The target was dihydrofolate synthase from Euryarchaeota: MTSPSVVLLGMSRKADLKATLEPVVSAFSEGDRFPRVVLTEPKSGRNPAVSVDELSEVMRSMGVRQPTTIEKAPERAFEMAGGLAREIDAELLVIGSVYLVGDLLEYVVERNGLELWDELMAH

The starting nanobody, numbered sequentially along its chain, was: QVQLQESGGGLVQAGGSLRLSCAASGSISSIKLIGWYRQAPGKEREQVAGILGRRILIYADSVKGRFTISRDNDTVYLQMNSLKPEDTAVYYCAAYTDLSGYLGGNANYWGQGTQVTVSS

Predicted structure:
Amino acid sequence: MTSPSVVLLGMSRKADLKATLEPVVSAFSEGDRFPRVVLTEPKSGRNPAVSVDELSEVMRSMGVRQPTTIEKAPERAFEMAGGLAREIDAELLVIGSVYLVGDLLEYVVERNGLELWDELMAH
Amino acid sequence: QVQLQESGGGLVQAGGSLRLSCAASGSISSIKLIGWYRQAPGKEREQVAGILGRRILIYADSVKGRFTISRDNDTVYLQMNSLKPEDTAVYYCAAYTDLSGYLGGNANYWGQGTQVTVSS
């Protein structure tokens, strides 16, 4: 990774959470700069979301010492992460599951014409 | 109408790398999300990575850190590093002009697919 990124991370339960997250965390650490991370809990899955507390603990166990922002509600997490991405002119990386993206799209449709969404979707 | 053409698949040893390309043509200004799905034998097709709009990058948790999606004009790339036998699948480029089908994986346009085989 060469430029600053903002990461929105939320996962459904996996059999081996640490093994799943290890390559992700490694990539964050090997870039020019550790990204701004917002943790959230997807709502739209068959399996329960991994709690933000567990995500944070697993990341710390792998050596992540940078602060992360916790926001359980996906729509609020999107507003925070998207807002940070806009502020620093960074890409927003959405990592975890199709259900996290689904939660975001449902939120945008219900709120029709969100200013942040329009700015991040601009071509 | 949008047309999508994949290239870059092949046979590679575990630990190796491949770079997939998807050339988009036609009414590409209508595309809201473009990216990659894969389907292994006997498994359901699953999203790998996508670009939503210009600046939102989406990754399945199983591939982030190993795969990187990027876009250069009308071509979308998937750089696949540290490949594992579990990554063996047909990889499809897919484009959404209507996001209502997103959760069902019902993209509006699909490429023909390119085979990636990772030997142990």

All structures, and all gains or losses in binding, were computed rather than measured.

## Candidate 1

Where Ile56Thr, Tyr59Val and Tyr102Trp were made, predicted affinity fell steeply below that of the starting design, the first reference. In CDR2, Ile56 had packed against target Leu92 and Leu120, and Tyr59 had formed backbone hydrogen bonds with target Val94 and Gly96. In CDR3, Tyr102 had covered target Val98, Val101 and Leu105. The mutant could not be placed reliably, and no single mutation could be blamed.

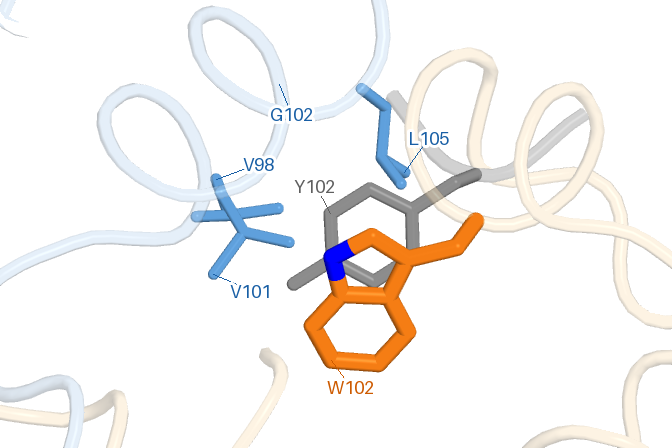
Tyr102Trp overlaid on the reference pose, with the old side chain gray, the new one orange, and target Val98, Val101 and Leu105 blue. Here and below, any dashes link polar atoms that lie close in one sampled model; only those that persist from model to model count as bonds in the text.

## Candidate 2

Gly53Asn, Arg55Phe and Ile58Tyr, all in CDR2, appeared to leave modelled affinity far lower. Gly53 had grazed target Met121 and His123, Arg55 had formed a salt bridge with target Asp89, and Ile58 had rested on target Val101. Phenylalanine cannot make that bridge, a plausible cost, though no dependable pose confirmed it.

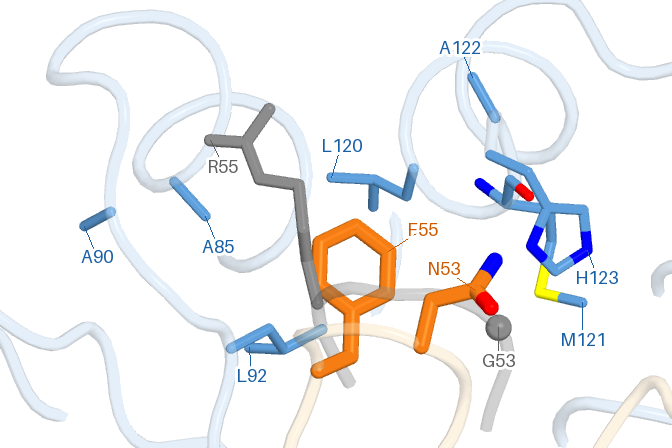
Arg55Phe and Gly53Asn overlaid on the reference pose, near target Ala85, Leu92, Met121 and His123.

## Candidate 3

Once Gly53Asn and Leu103Gly were in the sequence, expected affinity was much lower. Leu103 of CDR3 had lain against target Val98, Tyr99 and Gly102, and glycine left no side chain to do so. With the pose uncertain, that loss could not be separated from possible crowding at binder position 53.

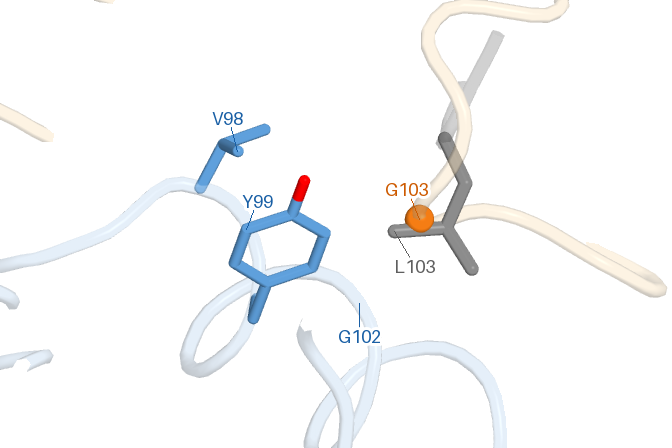
Leu103Gly beside target Val98, Tyr99 and Gly102.

## Candidate 4

In predicted binding, Ser100Arg with Tyr102Trp improved on the reference and replaced it. Neither serine nor arginine at CDR3 position 100 touched the target consistently. Trp102 kept the tyrosine's packing on target Val98, Val101 and Leu105 and added a hydrogen bond to the Val98 backbone. An indole offers both a broad nonpolar face and a donor, which may suit this helix, but neither mutation was tested alone.

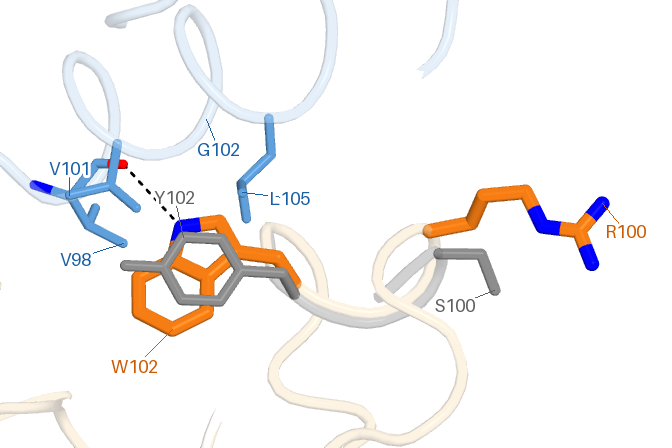
Tyr102Trp and Ser100Arg with target Val98, Val101, Gly102 and Leu105.

## Candidate 5

Where Leu57Phe, Tyr59Phe and Leu99Gly were introduced, computed affinity dropped sharply. Both CDR2 positions kept their backbone hydrogen bonds, but Phe59 lacked the tyrosine's packing on target Leu93 and Ile95. In CDR3, Gly99 only brushed target Leu105, against which leucine had packed, and framework Asp61 lost hold of target Gly96. These losses probably outweighed small gains, such as Phe57 reaching target Glu91.

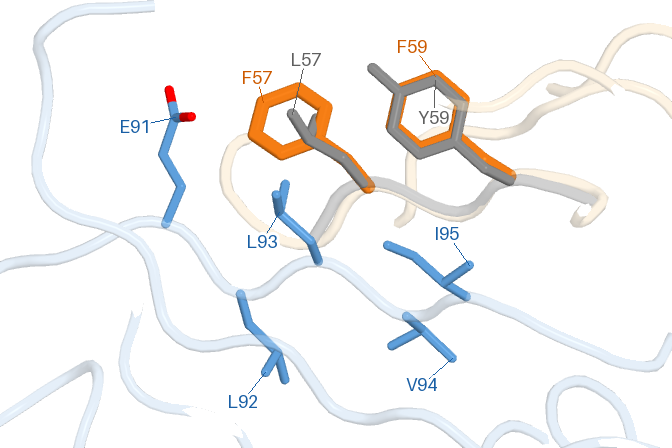
Leu57Phe and Tyr59Phe along target residues Glu91 to Ile95.

## Candidate 6

Arg55Val and Tyr59Val seemed to leave predicted affinity higher, and both were carried forward. Val55 gave up the salt bridge to target Asp89 and the backbone bond to target Leu92, packing against that leucine instead. Val59 left the target strand for Val98 on the helix.

The pose shifted, and binder Arg54 took over both of Arg55's bonds while adding a backbone bond to target Leu120. Binder Ile56 now paired with target Leu92 and Val94, as Leu57 had done. CDR2 had apparently slid along the strand by one residue, giving its side chains new surroundings.

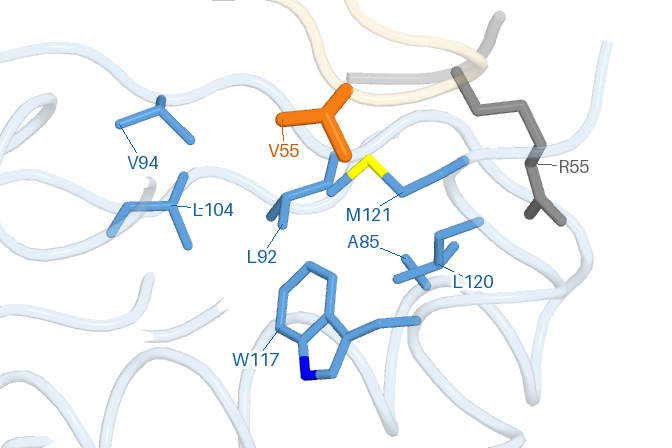
Arg55Val among target Leu92, Val94, Trp117, Leu120 and Met121.

## Candidate 7

Once Arg54Asn and Leu99Asn were present, modelled affinity was far lower. Arg54 had supplied the salt bridge to target Asp89, and Leu99 had touched target Val109. No reliable pose emerged, but a short, neutral amide seemed a poor substitute for either a long cation or a nonpolar side chain.

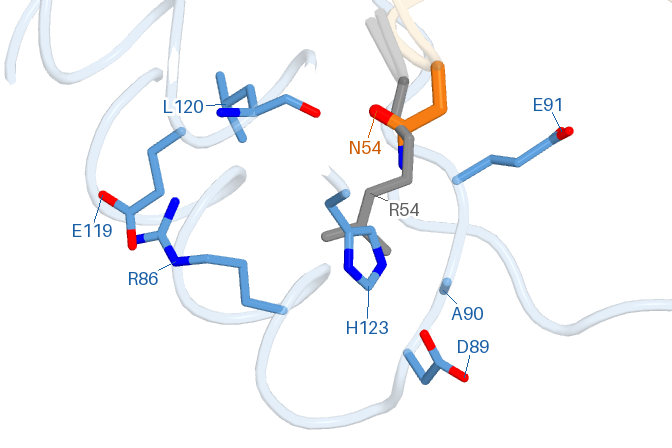
Arg54Asn near target Arg86, Asp89 and Leu120.

## Candidate 8

In computed binding, Leu52Phe with Gly53Arg was a large step backward. In CDR2, Phe52 exchanged leucine's contact with target Met121 for Leu105 and Trp117, and Arg53 gained a salt bridge to target Asp118. Meanwhile Arg54 lost its backbone bond to target Leu120, and Trp102 lost target Val98. The added bulk may have levered existing contacts apart.

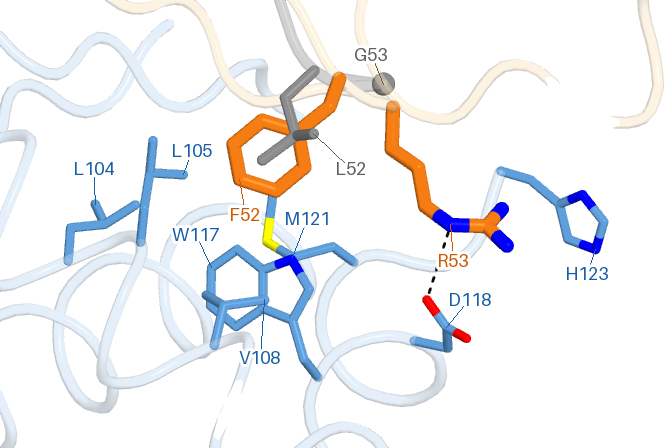
Leu52Phe and Gly53Arg with target Leu105, Trp117, Asp118 and Met121.

## Candidate 9

Where Leu33Tyr and Arg54Phe were made, predicted affinity plunged. In CDR1, Tyr33 failed to maintain leucine's contact with target Leu105. Phe54 packed against target Ala85, Glu91, Leu92 and Leu120, but forfeited the Asp89 salt bridge and the Leu120 backbone bond. Binder Ile58 also lost its backbone bond to target Gly96. The extra packing apparently did not compensate.

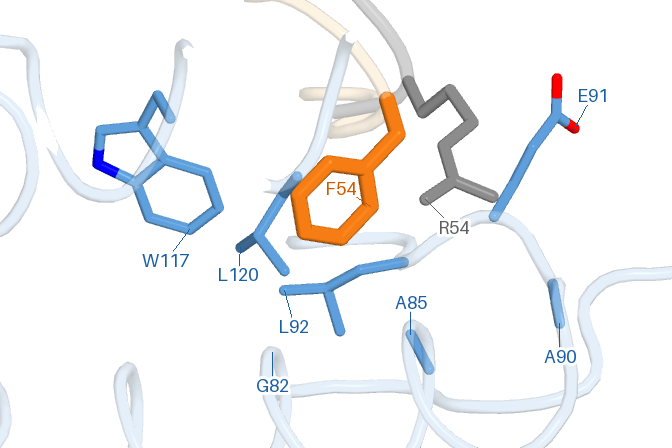
Arg54Phe among target Ala85, Glu91, Leu92 and Leu120.

## Candidate 10

Leu52Asn, Val55Glu and Val59Pro appeared to leave expected affinity much lower. These CDR2 residues had made nonpolar contacts with target Met121, Leu92 and Val98, respectively. Burying an amide or a carboxylate is costly, and proline restricts the backbone, but without a trustworthy pose these explanations remained conjecture.

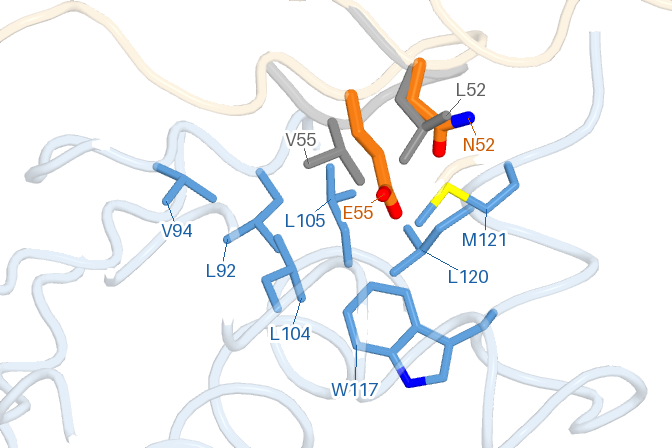
Val55Glu and Leu52Asn overlaid on the reference pose, near target Leu92, Trp117 and Met121.

## Candidate 11

Once Leu33Gln and Leu57Asn were in place, computed affinity was far lower. Leu33 had leaned on target Leu105, and Leu57 on target Val94 and Val101. The binder's position became uncertain, perhaps because polar amides matched these hydrophobic surfaces poorly.

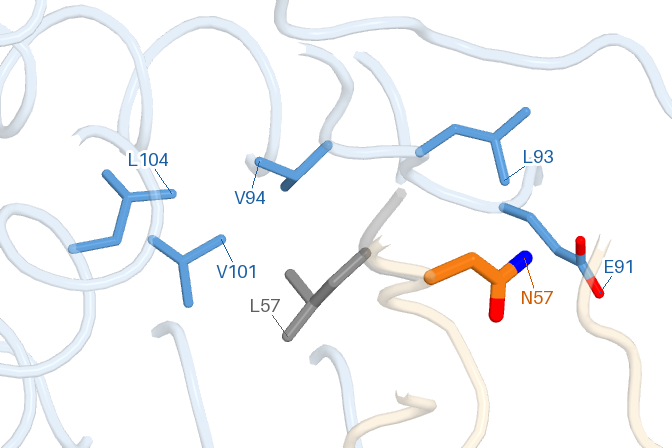
Leu57Asn beside target Leu93, Val94 and Val101.

## Candidate 12

In predicted binding, Arg54Tyr with Leu103Lys fell far behind the reference. Tyr54 packed broadly and hydrogen-bonded to target Arg86, but lost the links to target Asp89 and the Leu120 backbone. Lys103 stayed against target Gly102 and added a salt bridge to Glu106. Elsewhere, Leu52 lost its packing on target Met121 and Trp102 its packing on target Val98. Again, the new contacts seemed worth less than the old.

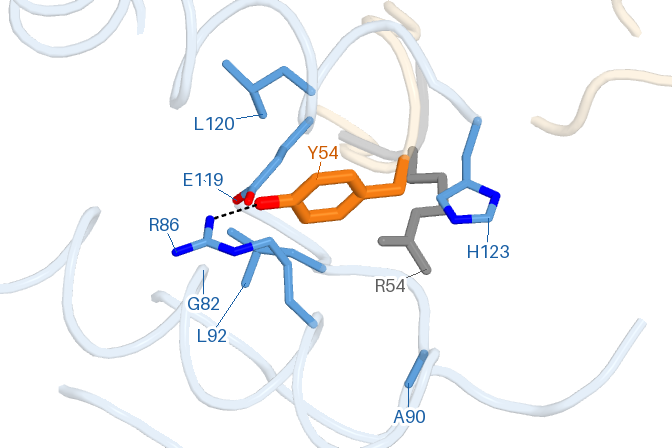
Arg54Tyr among target Arg86, Leu92, Leu120 and His123.

## Candidate 13

Where Leu52Ser and Gly53Ile were made, modelled affinity declined steeply. Both new residues touched target Met121, but Val55 lost target Leu92, and the backbone pairings of Arg54 with target Leu120 and Ile58 with target Gly96 disappeared. A branched residue in place of glycine may have distorted CDR2, although the serine could also have contributed.

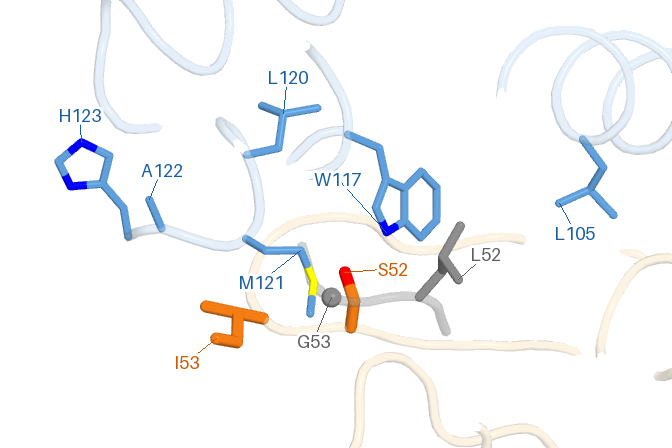
Leu52Ser and Gly53Ile near target Trp117, Leu120, Met121 and His123.

## Candidate 14

Ile56Thr, Leu57Tyr and Gly104Ser seemed to leave predicted affinity higher, making this candidate the reference. Thr56 shed isoleucine's packing on target Glu91 and Leu93 but kept the backbone bonds to Leu92 and Val94, consistent with threonine's liking for strands. Tyr57 retained leucine's contacts with target Val94 and Val101, while CDR3 position 104 still made no lasting contact.

Elsewhere, binder Ile31 and Arg54 gained hydrogen bonds to target His123 and Ala85, respectively, and Trp102 traded its bond to target Val98 for packing on Gly102. The contacts did not single out a responsible mutation.

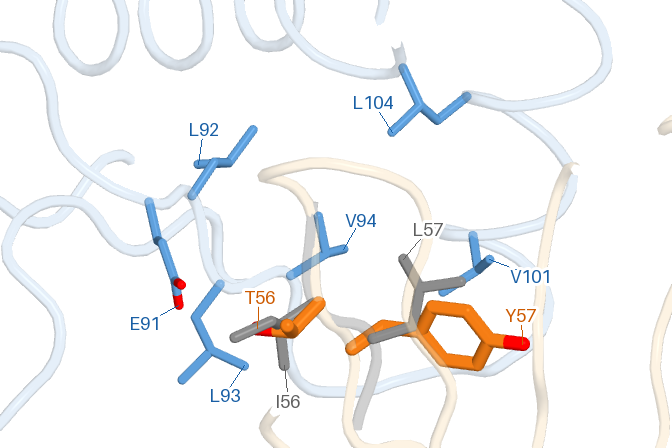
Ile56Thr and Leu57Tyr with target Glu91 to Val94 and Val101.

## Candidate 15

Once Lys32Arg, Thr56Asp and Arg100Tyr were in the sequence, expected affinity was much lower. The backbone of Lys32 in CDR1 had bonded to target His123, Thr56 had paired with the target strand, and Arg100 had come to rest on target Val109. Aspartate favors strands poorly and might be repelled by target Glu91, but no credible pose was available to check this.

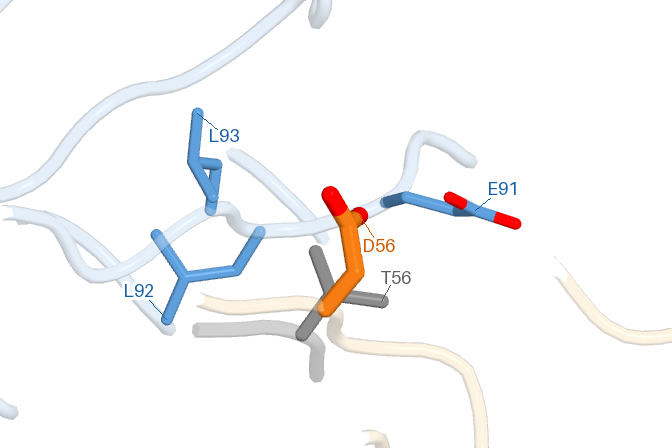
Thr56Asp overlaid on the reference pose, beside target Glu91, Leu92 and Leu93.

## What the predictions favored

Candidate 14 was the best design, with a confidently modelled interface and far better predicted binding than the start: QVQLQESGGGLVQAGGSLRLSCAASGSISSIKLIGWYRQAPGKEREQVAGILGRVTYIVADSVKGRFTISRDNDTVYLQMNSLKPEDTAVYYCAAYTDLRGWLSGNANYWGQGTQVTVSS

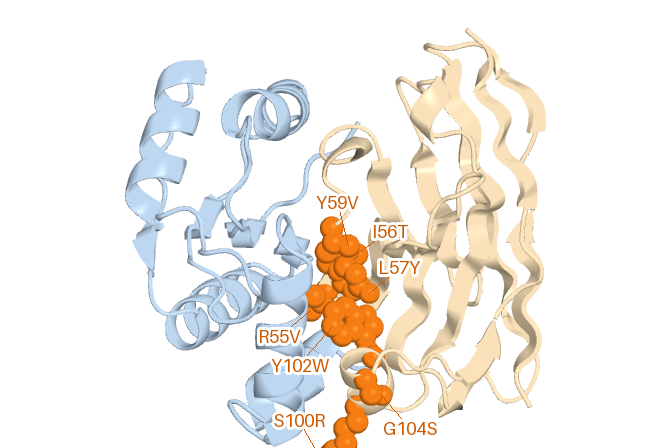
The final complex, with the target pale blue, the binder pale orange and side chains that differ from the start as orange spheres.

It carried Arg55Val, Ile56Thr, Leu57Tyr, Tyr59Val, Ser100Arg, Tyr102Trp and Gly104Ser. Three of these had fared badly together in candidate 1, so their value evidently depended on the surrounding sequence.

The predictions favored a CDR2 that paired with the target strand from Leu92 to Gly96, through the backbones of Arg54 and the strand-forming Thr56 and Ile58. Arginine at position 54 also supplied the charge for target Asp89. Hydrophobic or aromatic side chains flanked this pairing: Leu52 and Val55 on target Met121, Tyr57 on target Val94 and Val101, and Val59 on target Val98. From CDR3, the large nonpolar Trp102 and Leu103 covered the target helix between Val98 and Val109.

Although mutations always came in groups, the predictions argued against replacing binder Gly53 or Arg54, putting acids at positions 55 or 56, and exchanging contacting leucines for glycine or small polar residues. New salt bridges did not rescue candidates that lost established contacts.